Mutating a minibinder against a Streptomyces nitroreductase

The target is a nitroreductase from Streptomyces sp. WM6386.

Target sequence, possibly one domain of the protein: MHLHLFLYRKSRGKIMGHFGRLDAMLLTTTGRKTGLARTLPVGYVYDNGRYIVCAAPGHFDVPGGPQASHPAWFHNVRATPQESVAIGPEQFPATVRILAGDERDRRWREFCEVFPFIAEFQKRASRPIPVLEITPDDLDPQEL

Starting binder sequence: PNYTKEEAKELAEDLFKVYKELMKELESEFEFSDEKIREKALLYIELYLDGGKTPEDFKNLSLEEKKEIAFFVYLYLAQNAGDKED

Backbone model:
Amino acid sequence: MHLHLFLYRKSRGKIMGHFGRLDAMLLTTTGRKTGLARTLPVGYVYDNGRYIVCAAPGHFDVPGGPQASHPAWFHNVRATPQESVAIGPEQFPATVRILAGDERDRRWREFCEVFPFIAEFQKRASRPIPVLEITPDDLDPQEL
Amino acid sequence: PNYTKEEAKELAEDLFKVYKELMKELESEFEFSDEKIREKALLYIELYLDGGKTPEDFKNLSLEEKKEIAFFVYLYLAQNAGDKED
């Protein structure tokens, strides 16, 4: 508890919840191989109770090399969609959905407007960057 | 390209210093070696320039604008910190 409060208090004013025009959360996933909790910051776009994030690769393809894989945290989320989210002082359980088709493409464009570097990452990546929707588990059904 | 490798390295060192200043404002569990930070700072300078900006454009950014770019570097590093472990 104190470690989480310490982290959230420090990040609340500057980076983890908001910095300039950028929003970020702390996402806690379950390690696919280890079962251990893994906490990382991710940038997001908020829309109507939901949070859109993208899983940019940790490295880029080299000429003649193997295709770059998705980041480890994406594989963790795909294996265990139930996550914990912290944004500023708030912490809540959430469920991740991998977006596809026209819904994915629309959210990708919206994300690129806020996080323009991700479009440059996509030019260098050999695979489409995954676009994910994070929905709080306690979201009011009327807002659905 | 509209820049040399040496220009990109100079801007990357500037961004690296801004990153270190940003980290004084953050209380983060994610720490990285200077080597990793410089590597991703260079990547982000190259993305910035390849996206149509010039070295002069970067030099004219305010400290706060440079900190926003450094924050992207931090997010990228932190998001990928577990790739080898999981």

Every structure and every effect on binding described here is a computational prediction, not a measurement.

1. Q: The binder's loop residue L26 grazes target K10, while L43, in helix 2, rests against target F60 and F121. How does L26I/L43A compare with the starting design? A: Predicted binding is about the same, so the start remains the incumbent. I26 only brushes target L7, K10 and F19, and A43 keeps F60 but loses F121. The binder's F72 now reaches target F121, which may offset the shorter side chain.

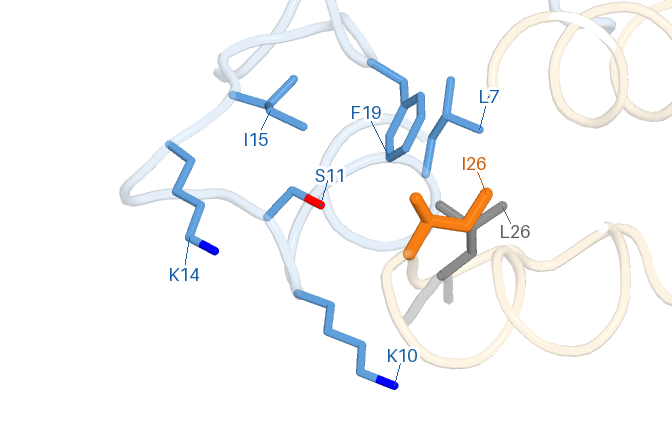
L26I, with the old side chain in gray, the new one in orange, and target residues including L7, K10 and F19 in blue. These views use one predicted model apiece and draw its polar contacts as dashes; the text goes by what most predictions agree on, which may be fewer bonds.

2. Q: In helix 2, Y44 lies against target F117 and F121, and L47 touches both rings as well as target E120 and R124. What does Y44F/L47M do? A: The variant is predicted to bind more tightly and becomes the incumbent. Both new residues keep the same partners, so the contacts alone do not explain the gain. Shedding a hydroxyl beside aromatic rings may help, as may methionine's flexibility, but neither mutation is tested alone.

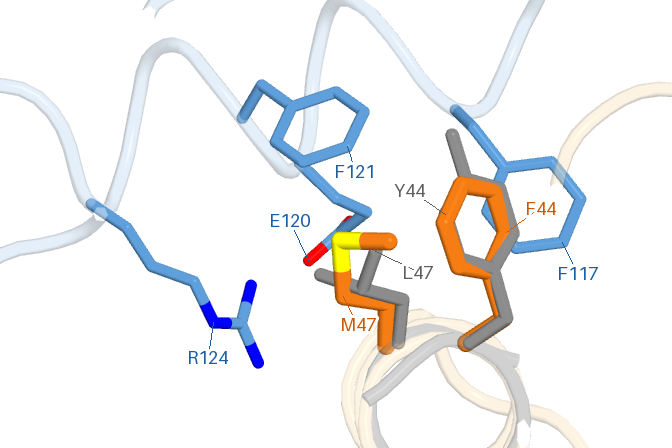
Y44F/L47M beside target F117, E120, F121 and R124.

3. Q: Binder F44 touches target F117 and F121, and Y74, in helix 4, just reaches target P41. What follows from F44W/Y74F? A: Predicted binding is weaker, and the incumbent stays. W44 retains only target F117, F74 has no stable partner, and binder Y48 loses target F117, although some contacts form elsewhere. The larger indole may fit this aromatic patch poorly, but the hydroxyl removed at 74 could also matter.

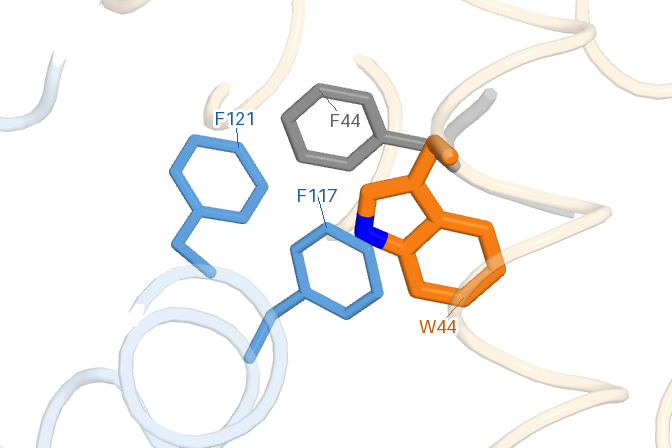
F44W with target F117 and F121.

4. Q: The binder's F72, in helix 4, sits among target L22, F115 and F117. How does the polar replacement F72Q fare? A: It is favored by the calculation and carried forward. Q72 still touches target L22 and F117 but gives up F115, with no new hydrogen bond to account for the result. Perhaps a slimmer, flexible side chain fits here more easily than a rigid ring.

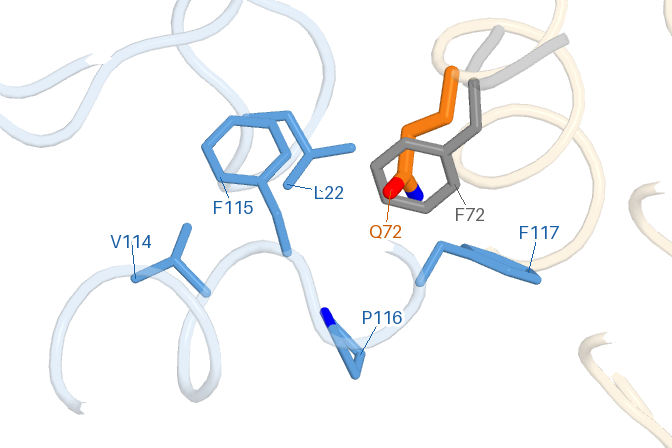
F72Q among target L22, F115 and F117.

5. Q: Binder loop residue F30 contacts target P41, and F44 meets target F117 and F121. In helix 4, E64 brushes target F19, while E68 touches target G20 and hydrogen-bonds to the R21 backbone. What is the effect of F30Q/F44Q/E64D/E68I? A: The predicted effect is strongly negative, and the variant is dropped. The binder shifts position: Q30 and D64 make no lasting contact, Q44 keeps only target F117, and I68 moves to target F19. Losing aromatic packing and a backbone hydrogen bond together is a plausible cause.

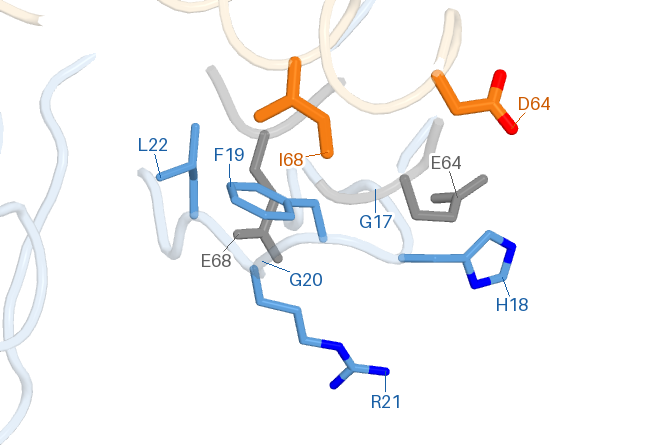
E64D/E68I near target F19, G20, R21 and L22.

6. Q: N80, late in the binder's helix 4, lightly touches target loop residues A56, P57, G58 and P71. Does N80H change anything? A: Predicted binding is essentially unchanged, and the incumbent keeps N80. H80 hydrogen-bonds to the backbone of target A56 and G58 and leans on P57 and G58, while binder F71 loses target L22. The new bonds may only repay the cost of taking polar groups out of water.

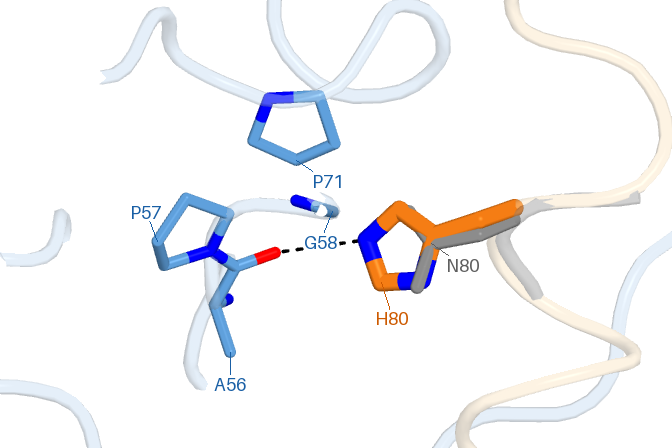
N80H with target A56, P57, G58 and P71.

7. Q: Binder Y48 touches target F117, and Y76 hydrogen-bonds to the backbone of target P57 and G58 while contacting G58 and F121. Binder N80 skims that same loop, and G82 has no stable partner. What comes of Y48F/Y76I/N80H/G82Y? A: Predicted binding is stronger, and all four mutations enter the incumbent. F48 keeps target F117, I76 meets target A56 and F121, H80 bonds to the target backbone at A56 and G58, and Y82 lies against target R38. Binder K40 also gains a hydrogen bond to the backbone of target G58. Histidine may take over the old tyrosine's polar role while isoleucine supplies nonpolar packing. Since N80H alone is neutral, the gain appears to need at least one of the other mutations.

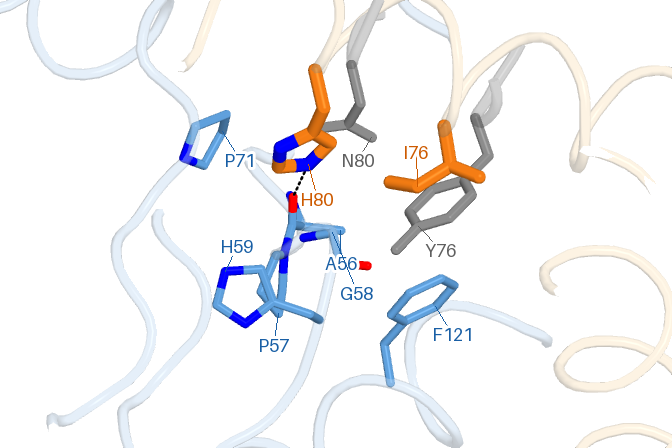
Y76I/N80H beside target A56, P57, G58, P71 and F121.

8. Q: Binder M47 spans target F117, E120, F121 and R124, and Y74 now rests on target P41. How does M47I/Y74L compare? A: It is predicted to bind far more weakly and is discarded. The binder moves, I47 no longer reaches target R124, L74 has no consistent contact, and F48 leaves target F117. Shorter, beta-branched isoleucine may be unable to follow methionine's path, though the lost ring at 74 may share responsibility.

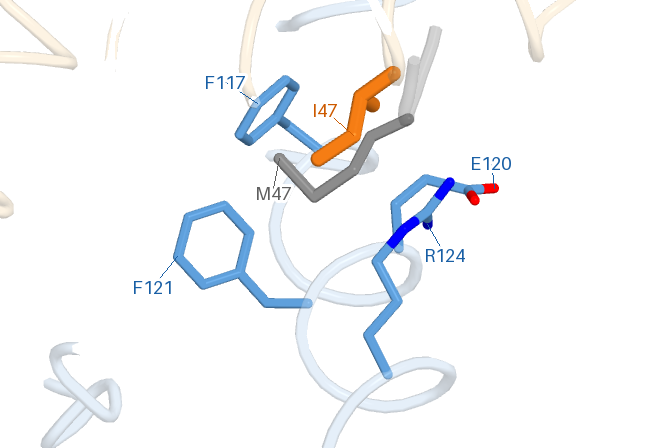
M47I with target F117, E120, F121 and R124.

9. Q: The binder's I69 touches target F117 from helix 4. What happens with I69M? A: The predicted effect is about neutral, so I69 stays. M69 contacts the same ring, suggesting that either nonpolar side chain can provide this packing.

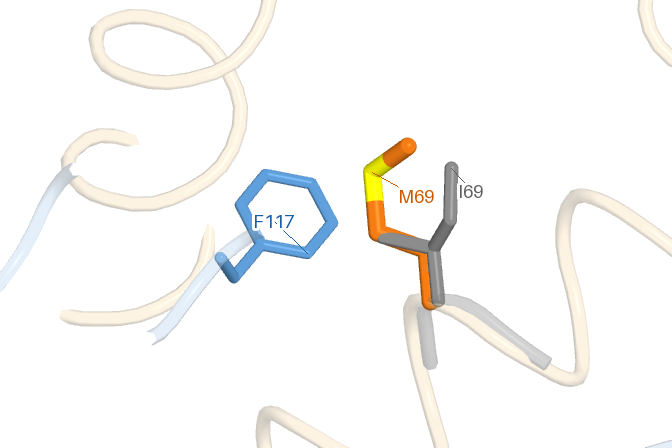
I69M next to target F117.

10. Q: Binder E25, in helix 1, grazes target F19, F30 touches target L40, and E64 has no regular partner. Binder Q79 hydrogen-bonds to the backbone of target P41 and contacts V42. What does E25Q/F30L/E64R/Q79W do? A: It is heavily disfavored by the calculation, and the incumbent stands. Q25 and R64 hold no stable contacts, and L30 only brushes target M1. W79 keeps the glutamine's interactions and adds target A56. Lost packing at 30 or crowding by tryptophan could be responsible, but the contacts do not settle the cause.

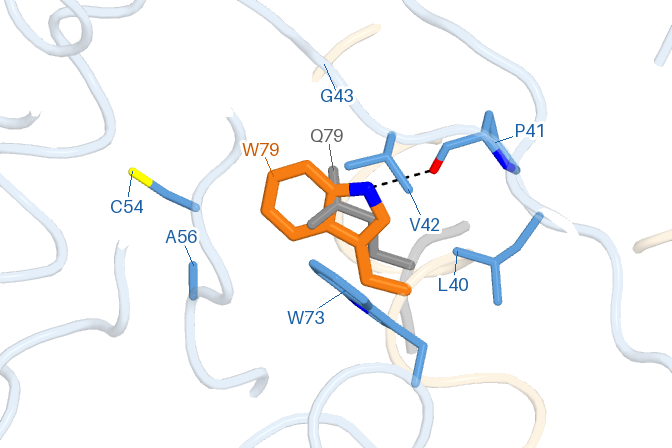
Q79W among target P41, V42, A56 and W73.

11. Q: Binder I69 lies against target F117, and E85 forms a salt bridge with target R38. What is expected from I69R/E85K? A: Predicted binding is weaker, and neither mutation is kept. R69 finds no lasting partner, K85 merely skims target T34 and R38, and binder F48 loses target F117. Both changes are plausible liabilities, since one replaces nonpolar packing with a charge and the other puts a positive group near an arginine.

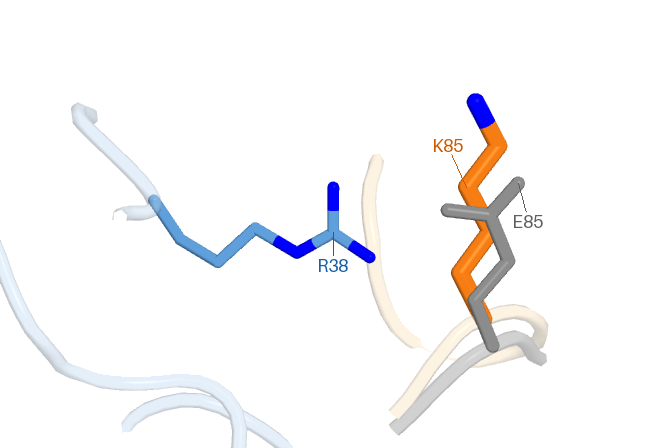
E85K beside target R38.

12. Q: In helix 2, L43 touches target F60 and F121, and D50 pairs with the charge of target R124. In helix 4, E68 contacts target G20 and L22, and A78 meets target P41. How does L43Y/D50Q/E68K/A78I fare? A: The variant is predicted to bind much more weakly and is set aside. Y43 keeps only target F60, Q50 trades the salt bridge for a hydrogen bond and packing, and K68 moves to target F19. I78 adds target H4 and L40, but binder E29 and F30 lose those same partners. Removing acids near target R124 and R21 may be costly, and the bulkier I78 may displace its neighbors.

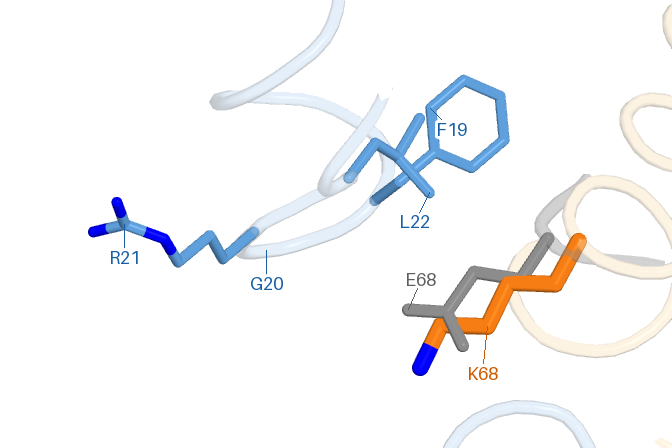
E68K with target F19, G20, R21 and L22.

13. Q: The binder's F71 rests against target F19 and A24. What does shrinking it with F71V do? A: Predicted binding hardly changes, and the incumbent retains F71. V71 makes no persistent contact, and binder E29 loses target H4. These interactions apparently contribute little in this setting.

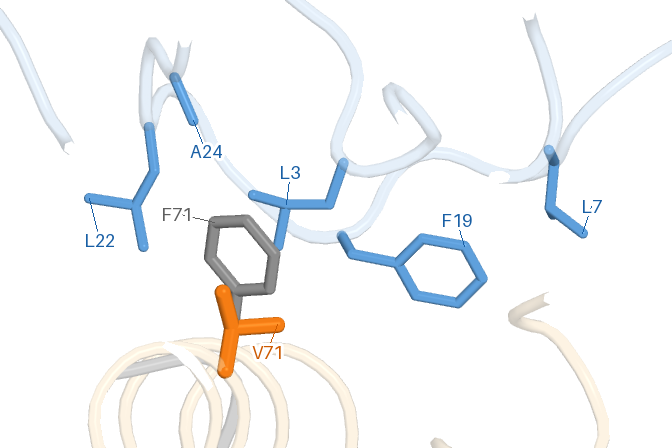
F71V near target F19, L22 and A24.

14. Q: Binder L43 contacts target F60 and F121. What is the effect of L43N? A: The calculation has no clear preference, so L43 stays. N43 keeps target F60 and loses F121, while binder M47 picks up target F60. Together with the earlier alanine variant, this suggests that position 43 does not need a large hydrophobic residue.

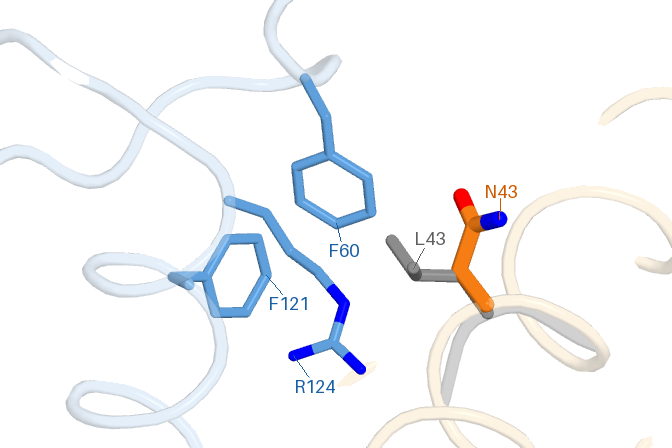
L43N with target F60, F121 and R124.

15. Q: Binder M47 touches target F117, E120, F121 and R124, and G51 just reaches target E120. Binder F71 contacts target F19 and A24, and D83 hydrogen-bonds to the backbone of target A72. What follows from M47H/G51Y/F71M/D83W? A: Predicted binding is far weaker, leaving the incumbent in place. The binder settles differently: H47 loses target F121 and R124, Y51 meets target H18, M71 has no stable partner, and W83 touches target A72 without the hydrogen bond. Because position 71 tolerates losing its contacts, the other mutations are likelier causes.

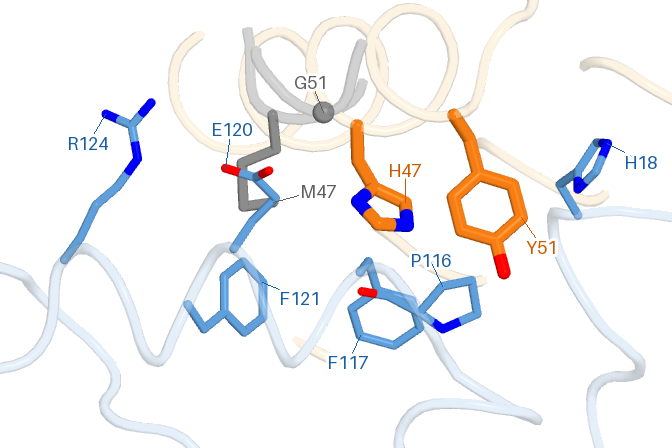
M47H/G51Y among target H18, F117, E120, F121 and R124.

16. Q: With binder M47 still across target F117, E120, F121 and R124, and F71 against target F19 and A24, how does M47W/F71I compare? A: The predicted effect is sharply negative, and the variant is not kept. The binder is displaced, with W47 trading target F121 and R124 for M16 and P116, and I71 touching target L22. Binder F48 and I69 both lose target F117, suggesting that the bulky indole pries its neighbors off that ring.

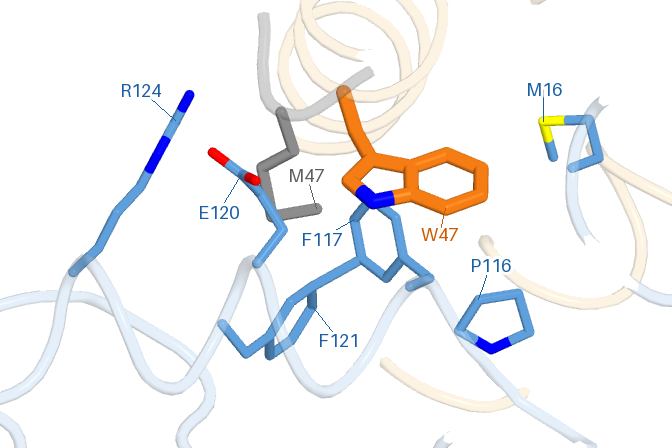
M47W with target M16, P116, F117, E120, F121 and R124.

The best design overall is variant 7, which carries Y44F/L47M/Y48F/F72Q/Y76I/N80H/G82Y relative to the start. Its predicted binding is far stronger than the starting design's, and its interface is modelled with confidence.

Final binder sequence: PNYTKEEAKELAEDLFKVYKELMKELESEFEFSDEKIREKALLFIEMFLDGGKTPEDFKNLSLEEKKEIAFQVYLILAQHAYDKED

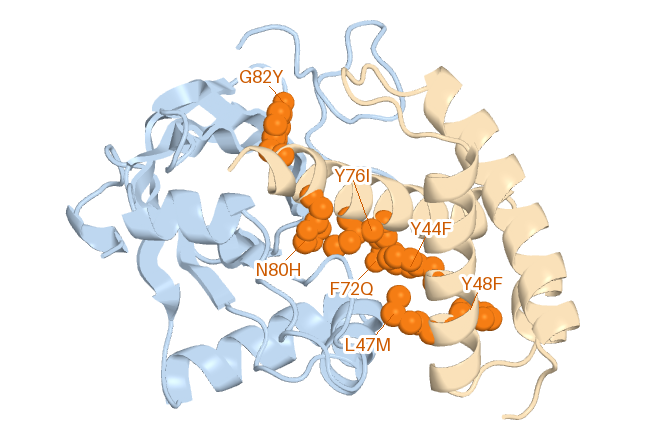
The final complex, with the target in pale blue, the binder in pale orange, and side chains that differ from the start as orange spheres.

The predictions favor a binder that covers target F117 and F121 with well-fitted nonpolar side chains: F44, M47 and F48 from helix 2, and isoleucine or methionine at 69 with I76 from helix 4. Beside them, glutamine is preferred to phenylalanine at 72. Binder F30, Y74, L75 and A78 cover the target strand at L40 and P41. Polar K40, Q79, H80 and D83 hydrogen-bond to the target's backbone, while acids meet its arginines, D50 pairing with target R124, and E85 and D86 with target R38. Binder positions 43 and 71 tolerate smaller residues.

The calculations argue against branched or ring-bearing replacements for M47, tryptophan or glutamine at 44, replacing F30 or Y74, and positive charge at 68, 69 or 85. Each of these cautions comes from variants with several mutations, so the cost of any single one remains an inference.